The target was a DUF4440 domain-containing protein from Bacteroidota.

Target sequence: MKFLHLLLILSSLISACSDSNTTAESAIFAAMQKQETAWNAGDIHTFMETYWHHDSLLFVGGVGPVYGWQNTLDRYLKTYPDTVAMGKLKFNIIQVNRLSSNHYFVLGNWQLTRAIGNASGHFTLLFEKIDNKWLIVADHSS

Starting nanobody, numbered sequentially along the chain: QVQLQESGGGLVQAGGSLRLSCAASGSTSPIEYGGWYRQAPGKQREFVAISTSTLQYYAGSVKGRFTISRDNAKNTVYLQMNSLEPEDTAVYYCNVNIGGTNYWGQGTQVTVSA

All structures and binding effects were computed rather than measured, and may be mistaken.

## Round 1: p.Tyr33Met

Carrying p.Tyr33Met, the modelled complex appeared far less stable than that of the parent sequence, here the starting nanobody. Tyr33, in the binder's CDR1, had rested against Ser26 and Ala30 on a target helix. With methionine, the nanobody could not be placed reliably, suggesting that this sequence depended on the broad, rigid ring. The edit was dropped.

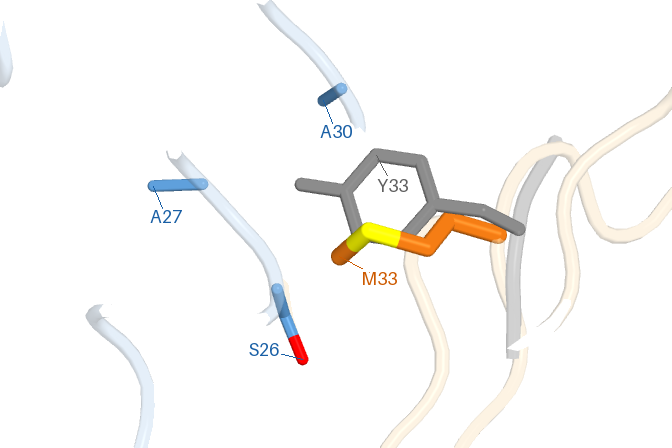
The p.Tyr33Met variant is laid onto the parent pose, with the old side chain gray, the new one orange, and target Ser26, Ala27 and Ala30 blue. In every panel, a dashed line is a polar contact in that particular model; the text counts only contacts that most of the models share.

## Round 2: p.Ser53Arg

The edit p.Ser53Arg was a large predicted loss for binding. Ser53 in CDR2 had hydrogen-bonded to target Gln33 through both backbone and side chain. The variant gave no credible complex, perhaps because long, positively charged arginine fitted poorly beside the helix. Serine was retained.

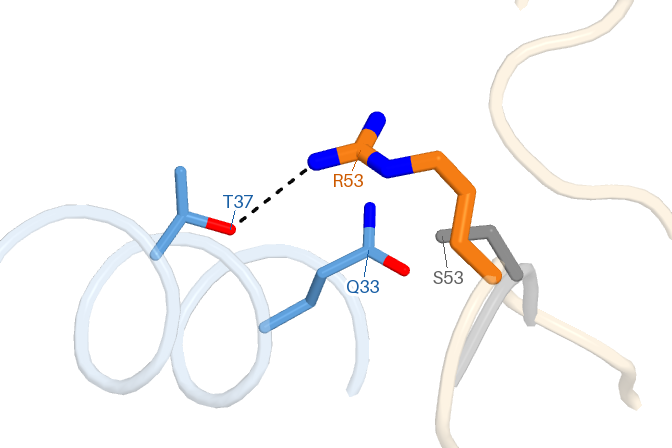
The p.Ser53Arg edit is shown with target Gln33 and Thr37.

## Round 3: p.Thr54Ser

The predicted effect of p.Thr54Ser was stronger binding. Thr54 in CDR2 had hydrogen-bonded to target Gln33 through its backbone and to Glu36 through its hydroxyl. Serine kept these bonds in a shifted pose, adding a side-chain bond to Gln33 and a backbone bond to target Lys90. Removing the methyl group plausibly let the hydroxyl orient more freely. This variant became the parent sequence.

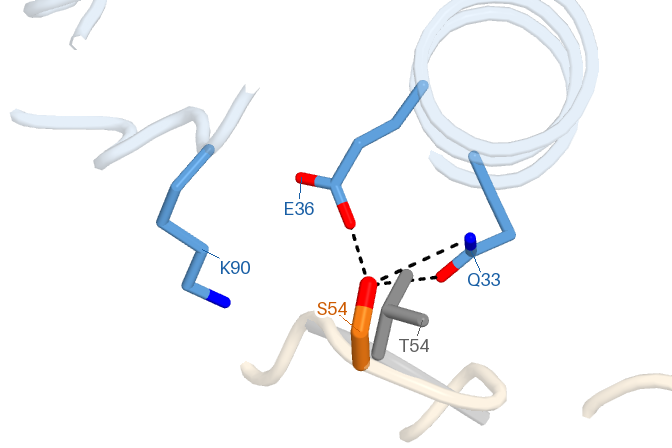
The p.Thr54Ser edit is shown with target Gln33, Glu36 and Lys90.

## Round 4: p.Tyr33Met

Repeated with Ser54 present, p.Tyr33Met had the computed consequence of greatly weakened binding. Replacing the ring that lay on target Ser26 and Ala30 again left the binding geometry uncertain, and tyrosine stayed.

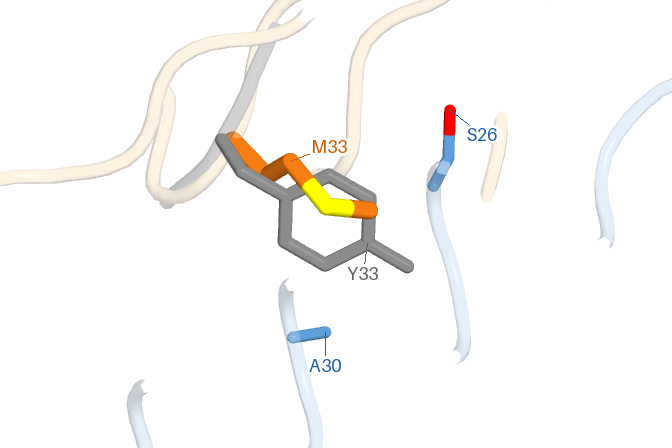
The p.Tyr33Met variant is overlaid on the parent pose beside target Ser26 and Ala30.

## Round 5: p.Ile50Phe, p.Thr52Leu, p.Asn95His

Once p.Ile50Phe, p.Thr52Leu and p.Asn95His were in the sequence, expected affinity was far lower. In CDR2, Ile50 had packed against target Ser26 and Phe29, while Thr52 had contacted Phe29 and hydrogen-bonded to Gln33. Asn95 in CDR3 had only grazed target Thr23 and Ser26. No dependable pose emerged. Leucine lacks threonine's hydroxyl and phenylalanine adds bulk, but neither could be singled out as the cause. The set was discarded.

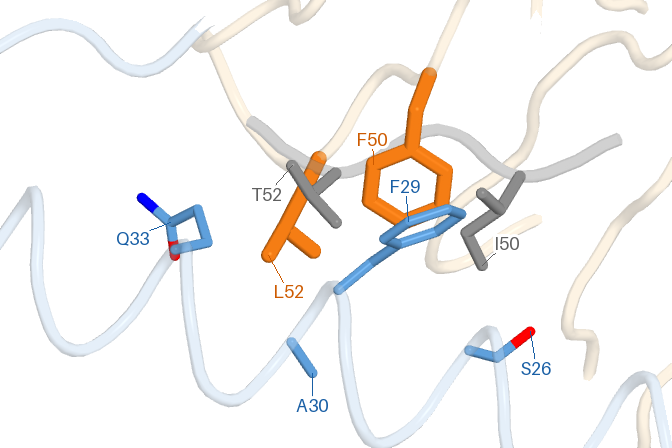
The p.Thr52Leu and p.Ile50Phe edits are shown with target Ser26, Phe29, Ala30 and Gln33.

## Round 6: p.Tyr33Gln, p.Ser53Thr, p.Leu55Tyr

Binding was modelled for p.Tyr33Gln, p.Ser53Thr and p.Leu55Tyr, which together hurt it severely. Leu55 in CDR2 had occupied a largely hydrophobic patch formed by target Phe29, Met32, Gln33 and Phe91. Tyrosine may have been too large or polar there, although the binder residues facing target Ser26, Ala30 and Gln33 had also changed. The variant had no convincing placement and was set aside.

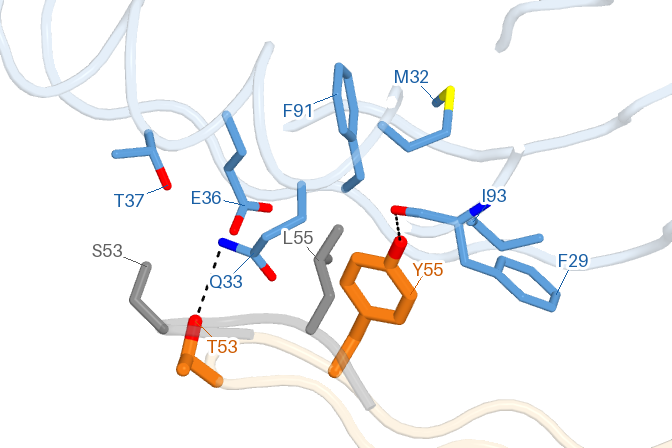
The p.Leu55Tyr and p.Ser53Thr edits are shown with target residues including Phe29, Met32, Gln33 and Phe91.

## Round 7: p.Ser53Asp

With p.Ser53Asp, the modelled complex appeared more stable than that of the parent sequence. Aspartate kept the backbone hydrogen bond to target Gln33 but lost serine's side-chain bond, which therefore seemed dispensable. The contacts did not explain the gain, though the contrast with arginine hinted that a short, acidic side chain suited this site. Asp53 was carried forward.

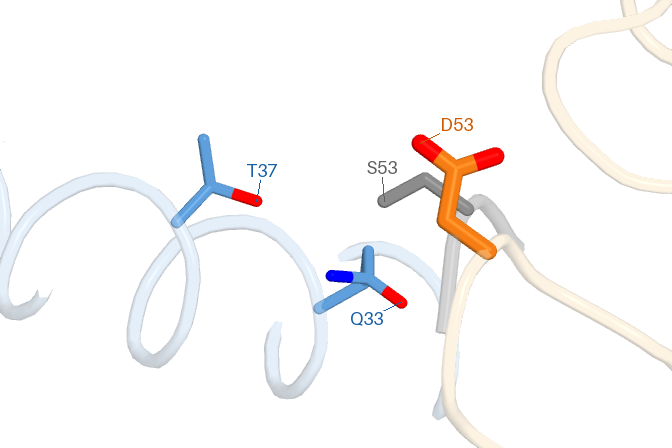
The p.Ser53Asp edit is shown with target Gln33 and Thr37.

## Round 8: p.Asn102Ser

The edit p.Asn102Ser was a predicted loss for binding. Neither asparagine nor serine at this CDR3 position touched the target consistently, so the contacts offered no explanation. The parent sequence kept Asn102.

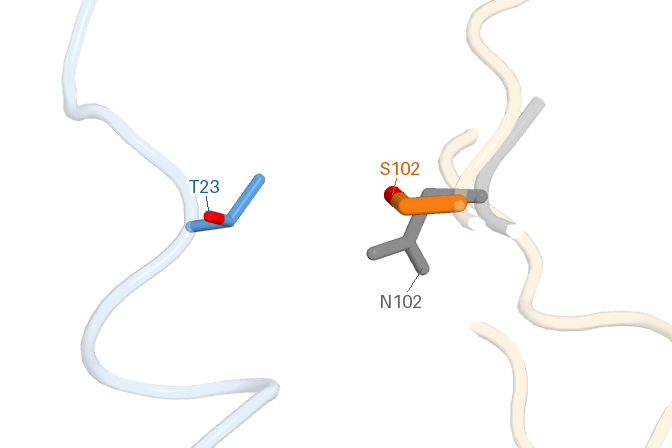
The p.Asn102Ser edit is shown with target Thr23.

## Round 9: p.Ile50Phe, p.Ser54Asp, p.Tyr57Phe

The expected effect of p.Ile50Phe, p.Ser54Asp and p.Tyr57Phe was much weaker binding. In a shifted pose, binder Phe50 retained target Phe29 but lost Ser26. Binder Asp54 made no lasting contact, possibly repelled by target Glu36. Tyr57 in CDR2 had lain against target Phe29, Ile93, Gln95 and Val96, hydrogen-bonding to the Val96 backbone; phenylalanine, lacking the hydroxyl, reached only Phe29 and Ile93. Framework Tyr37 also lost its hold on target Thr22 and its bond to Ser26. These losses could not be weighed separately, and none of the edits was kept.

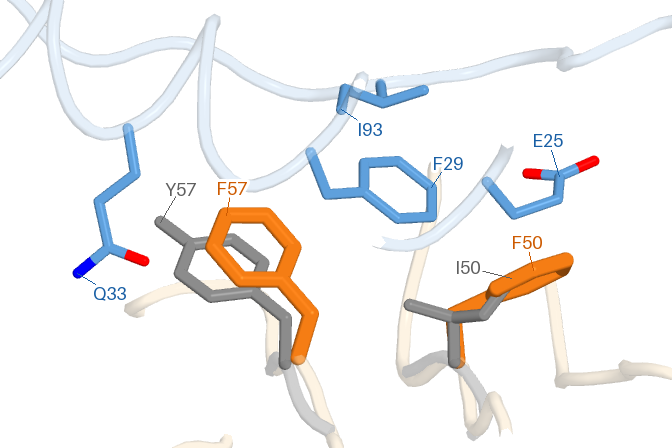
The p.Tyr57Phe and p.Ile50Phe edits are shown with target Glu25, Phe29, Gln33 and Ile93, with the old binder laid onto the new pose.

## Round 10: p.Tyr33Met

In the parent sequence bearing Asp53 and Ser54, the predicted consequence of p.Tyr33Met was sharply weakened binding. Without tyrosine against target Ser26 and Ala30, no trustworthy arrangement was found. The CDR2 changes apparently could not compensate, and the edit was rejected.

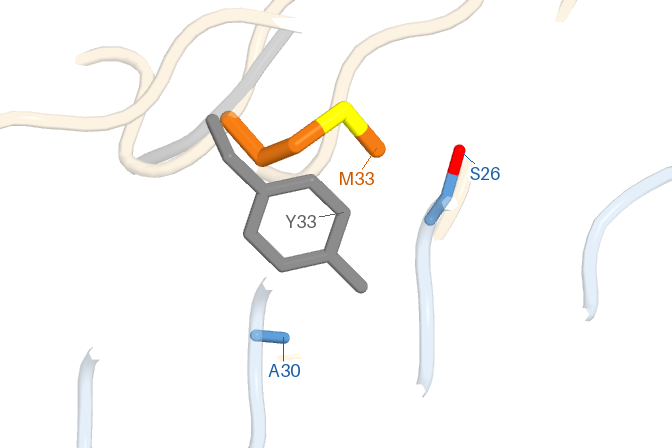
The p.Tyr33Met variant is superimposed on the parent pose near target Ser26 and Ala30.

## Round 11: p.Ser54Thr

Once the reversion p.Ser54Thr was in place, computed affinity was lower. Threonine kept the backbone bonds to target Gln33 and Lys90 and the hydroxyl bond to Glu36, but lost the side-chain bond to Gln33. As the pose moved, binder Asp53 settled against Gln33 and framework Arg45 left target Thr22. Taken with round 3, this suggested that serine's advantage lay in its side-chain bond to Gln33 more than in reaching Lys90. Ser54 stayed.

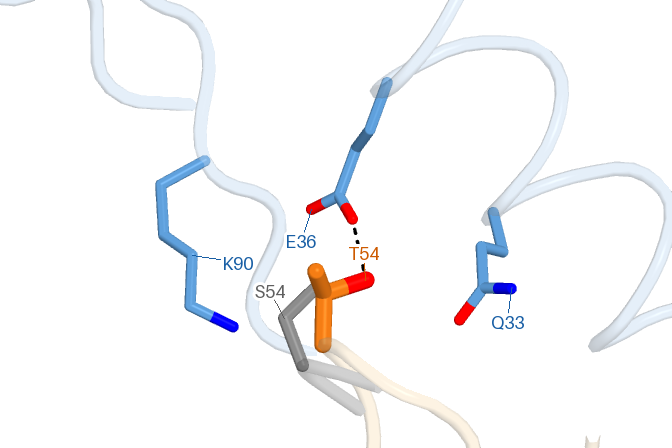
The p.Ser54Thr edit is shown with target Gln33, Glu36 and Lys90, with the old binder laid onto the new pose.

## Round 12: p.Asp53Thr, p.Ser54Leu, p.Leu55Asp

Binding was computed for p.Asp53Thr, p.Ser54Leu and p.Leu55Asp, which jointly hurt it greatly. Binder Thr53 gained a side-chain hydrogen bond to target Gln33, whereas Leu54 traded serine's hydroxyl bonds for packing against that residue. Binder Asp55 formed a salt bridge with target Lys90, but gave up the hydrophobic patch and sat near the like charge of Glu36. Elsewhere, binder Tyr57 lost its bond to the target Val96 backbone. The new contacts probably could not repay such losses, and the parent sequence stood.

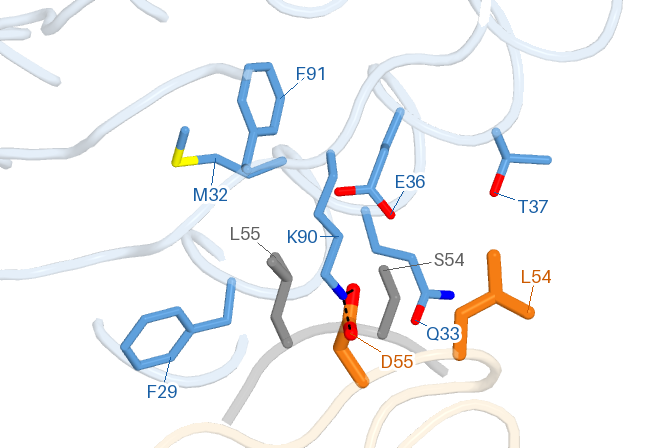
The p.Leu55Asp and p.Ser54Leu edits are shown with target residues including Phe29, Gln33, Glu36 and Lys90.

## Round 13: p.Tyr33Arg

Carrying p.Tyr33Arg, the predicted complex appeared much less stable than that of the parent sequence. A flexible, charged side chain was presumably a poor substitute for tyrosine over the target's small Ser26 and Ala30, though no reliable structure was available to show this. The edit was dropped.

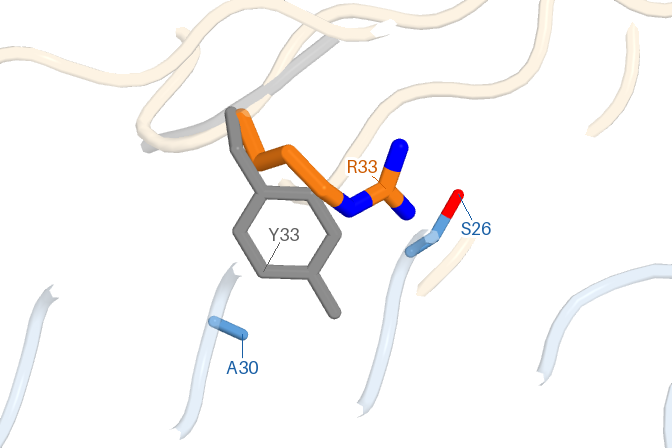
The p.Tyr33Arg variant is laid onto the parent pose beside target Ser26 and Ala30.

## Round 14: p.Leu55Ser

The edit p.Leu55Ser was a large loss for modelled binding. Small, polar serine probably could not cover target Phe29, Met32 and Phe91 as leucine had, and the nanobody found no well-defined position. Because the edit came alone, it supported the importance of Leu55 more directly than the combined edits had. Leucine was retained.

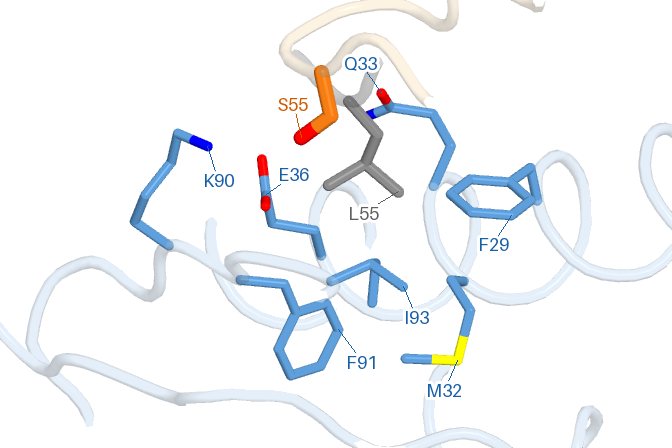
The p.Leu55Ser variant is overlaid on the parent pose among target residues including Phe29, Met32, Gln33 and Phe91.

## Round 15: p.Ile50Leu, p.Leu55Phe, p.Tyr57His

The predicted effect of p.Ile50Leu, p.Leu55Phe and p.Tyr57His was far weaker binding. Each replaced residue had touched target Phe29, and the variant could not be positioned with confidence. Binder positions 50 and 55 remained hydrophobic, so altered shape may have mattered, as may the loss of the Tyr57 hydroxyl. The set was discarded.

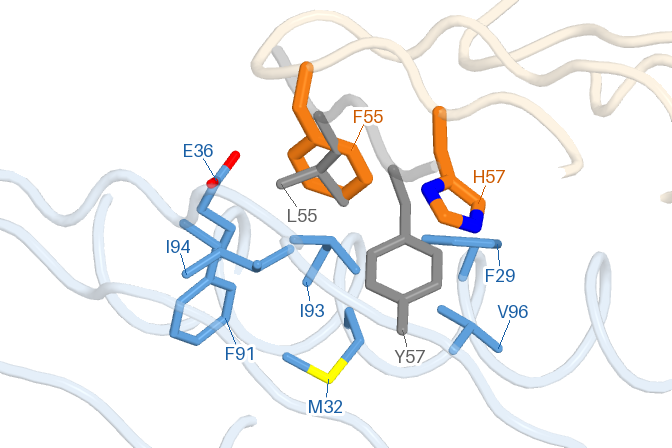
The p.Leu55Phe and p.Tyr57His edits are shown with target residues including Phe29, Met32, Phe91, Ile93 and Val96.

## Round 16: p.Tyr33Met, p.Gln56Tyr, p.Asn102Ser

The computed consequence of p.Tyr33Met, p.Gln56Tyr and p.Asn102Ser was greatly strengthened binding. Binder Met33 covered target Ser26 and Ala30, as tyrosine had, and also reached Phe29. In CDR2, Gln56 had only brushed target Phe29, and Tyr56 made similarly faint contact with Phe29 and Ile93.

Where binder Asn102 had lacked a steady partner, Ser102 nestled against target Asn21, with hydrogen bonds involving the backbone of each. Framework Trp104 also met Asn21 and bonded to its backbone. Framework Tyr37 gained a hydrogen bond to target Thr23 while giving up Thr22 and its bond to Ser26.

Both p.Tyr33Met and p.Asn102Ser had lowered predicted binding alone, and p.Gln56Tyr was never isolated. The gain therefore belonged to the combination, perhaps through a subtle reseating on the target loop at Asn21. All three edits were kept.

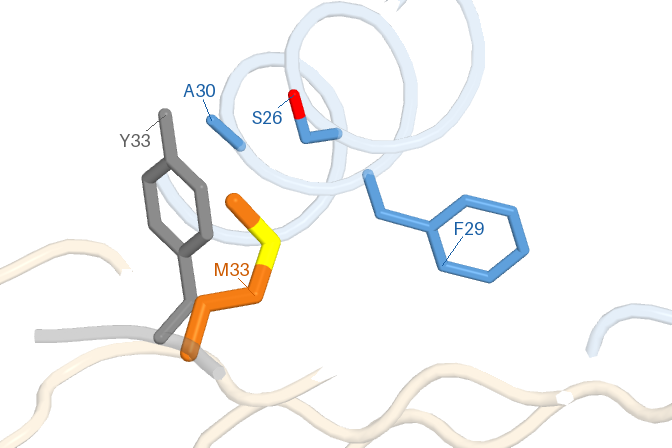
The p.Tyr33Met edit is shown with target Ser26, Phe29 and Ala30.

## The resulting design

The best design carried p.Tyr33Met, p.Ser53Asp, p.Thr54Ser, p.Gln56Tyr and p.Asn102Ser. It was predicted to bind far better than the starting nanobody, through a confidently modelled interface.

Final sequence: QVQLQESGGGLVQAGGSLRLSCAASGSTSPIEMGGWYRQAPGKQREFVAISTDSLYYYAGSVKGRFTISRDNAKNTVYLQMNSLEPEDTAVYYCNVNIGGTSYWGQGTQVTVSA

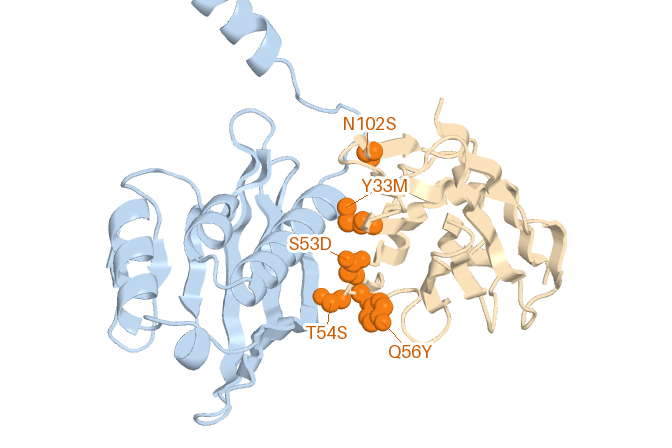
The whole final complex is shown with the target pale blue, the binder pale orange and the side chains that differ from the start as orange spheres.

The predictions favored a binder that surrounded target Phe29 with Ile50, Thr52, Leu55 and Tyr57. Position 55 called for a hydrophobic side chain such as leucine, and tyrosine at 57 supplied both a ring and a hydroxyl for the target strand, although positions 50, 52 and 57 were changed only in combinations. Near target Gln33 and Glu36, the preference was for short polar residues, aspartate at 53 and serine at 54. Binder Tyr37, Ser102 and Trp104 held the target loop at Asn21 and Thr23.

Binder position 33 favored an uncharged packing residue: tyrosine, or methionine when accompanied by Tyr56 and Ser102. The predictions argued against arginine at 33 or 53, small polar residues at 55, reshaping several CDR2 contacts at once, and introducing Met33 or Ser102 alone.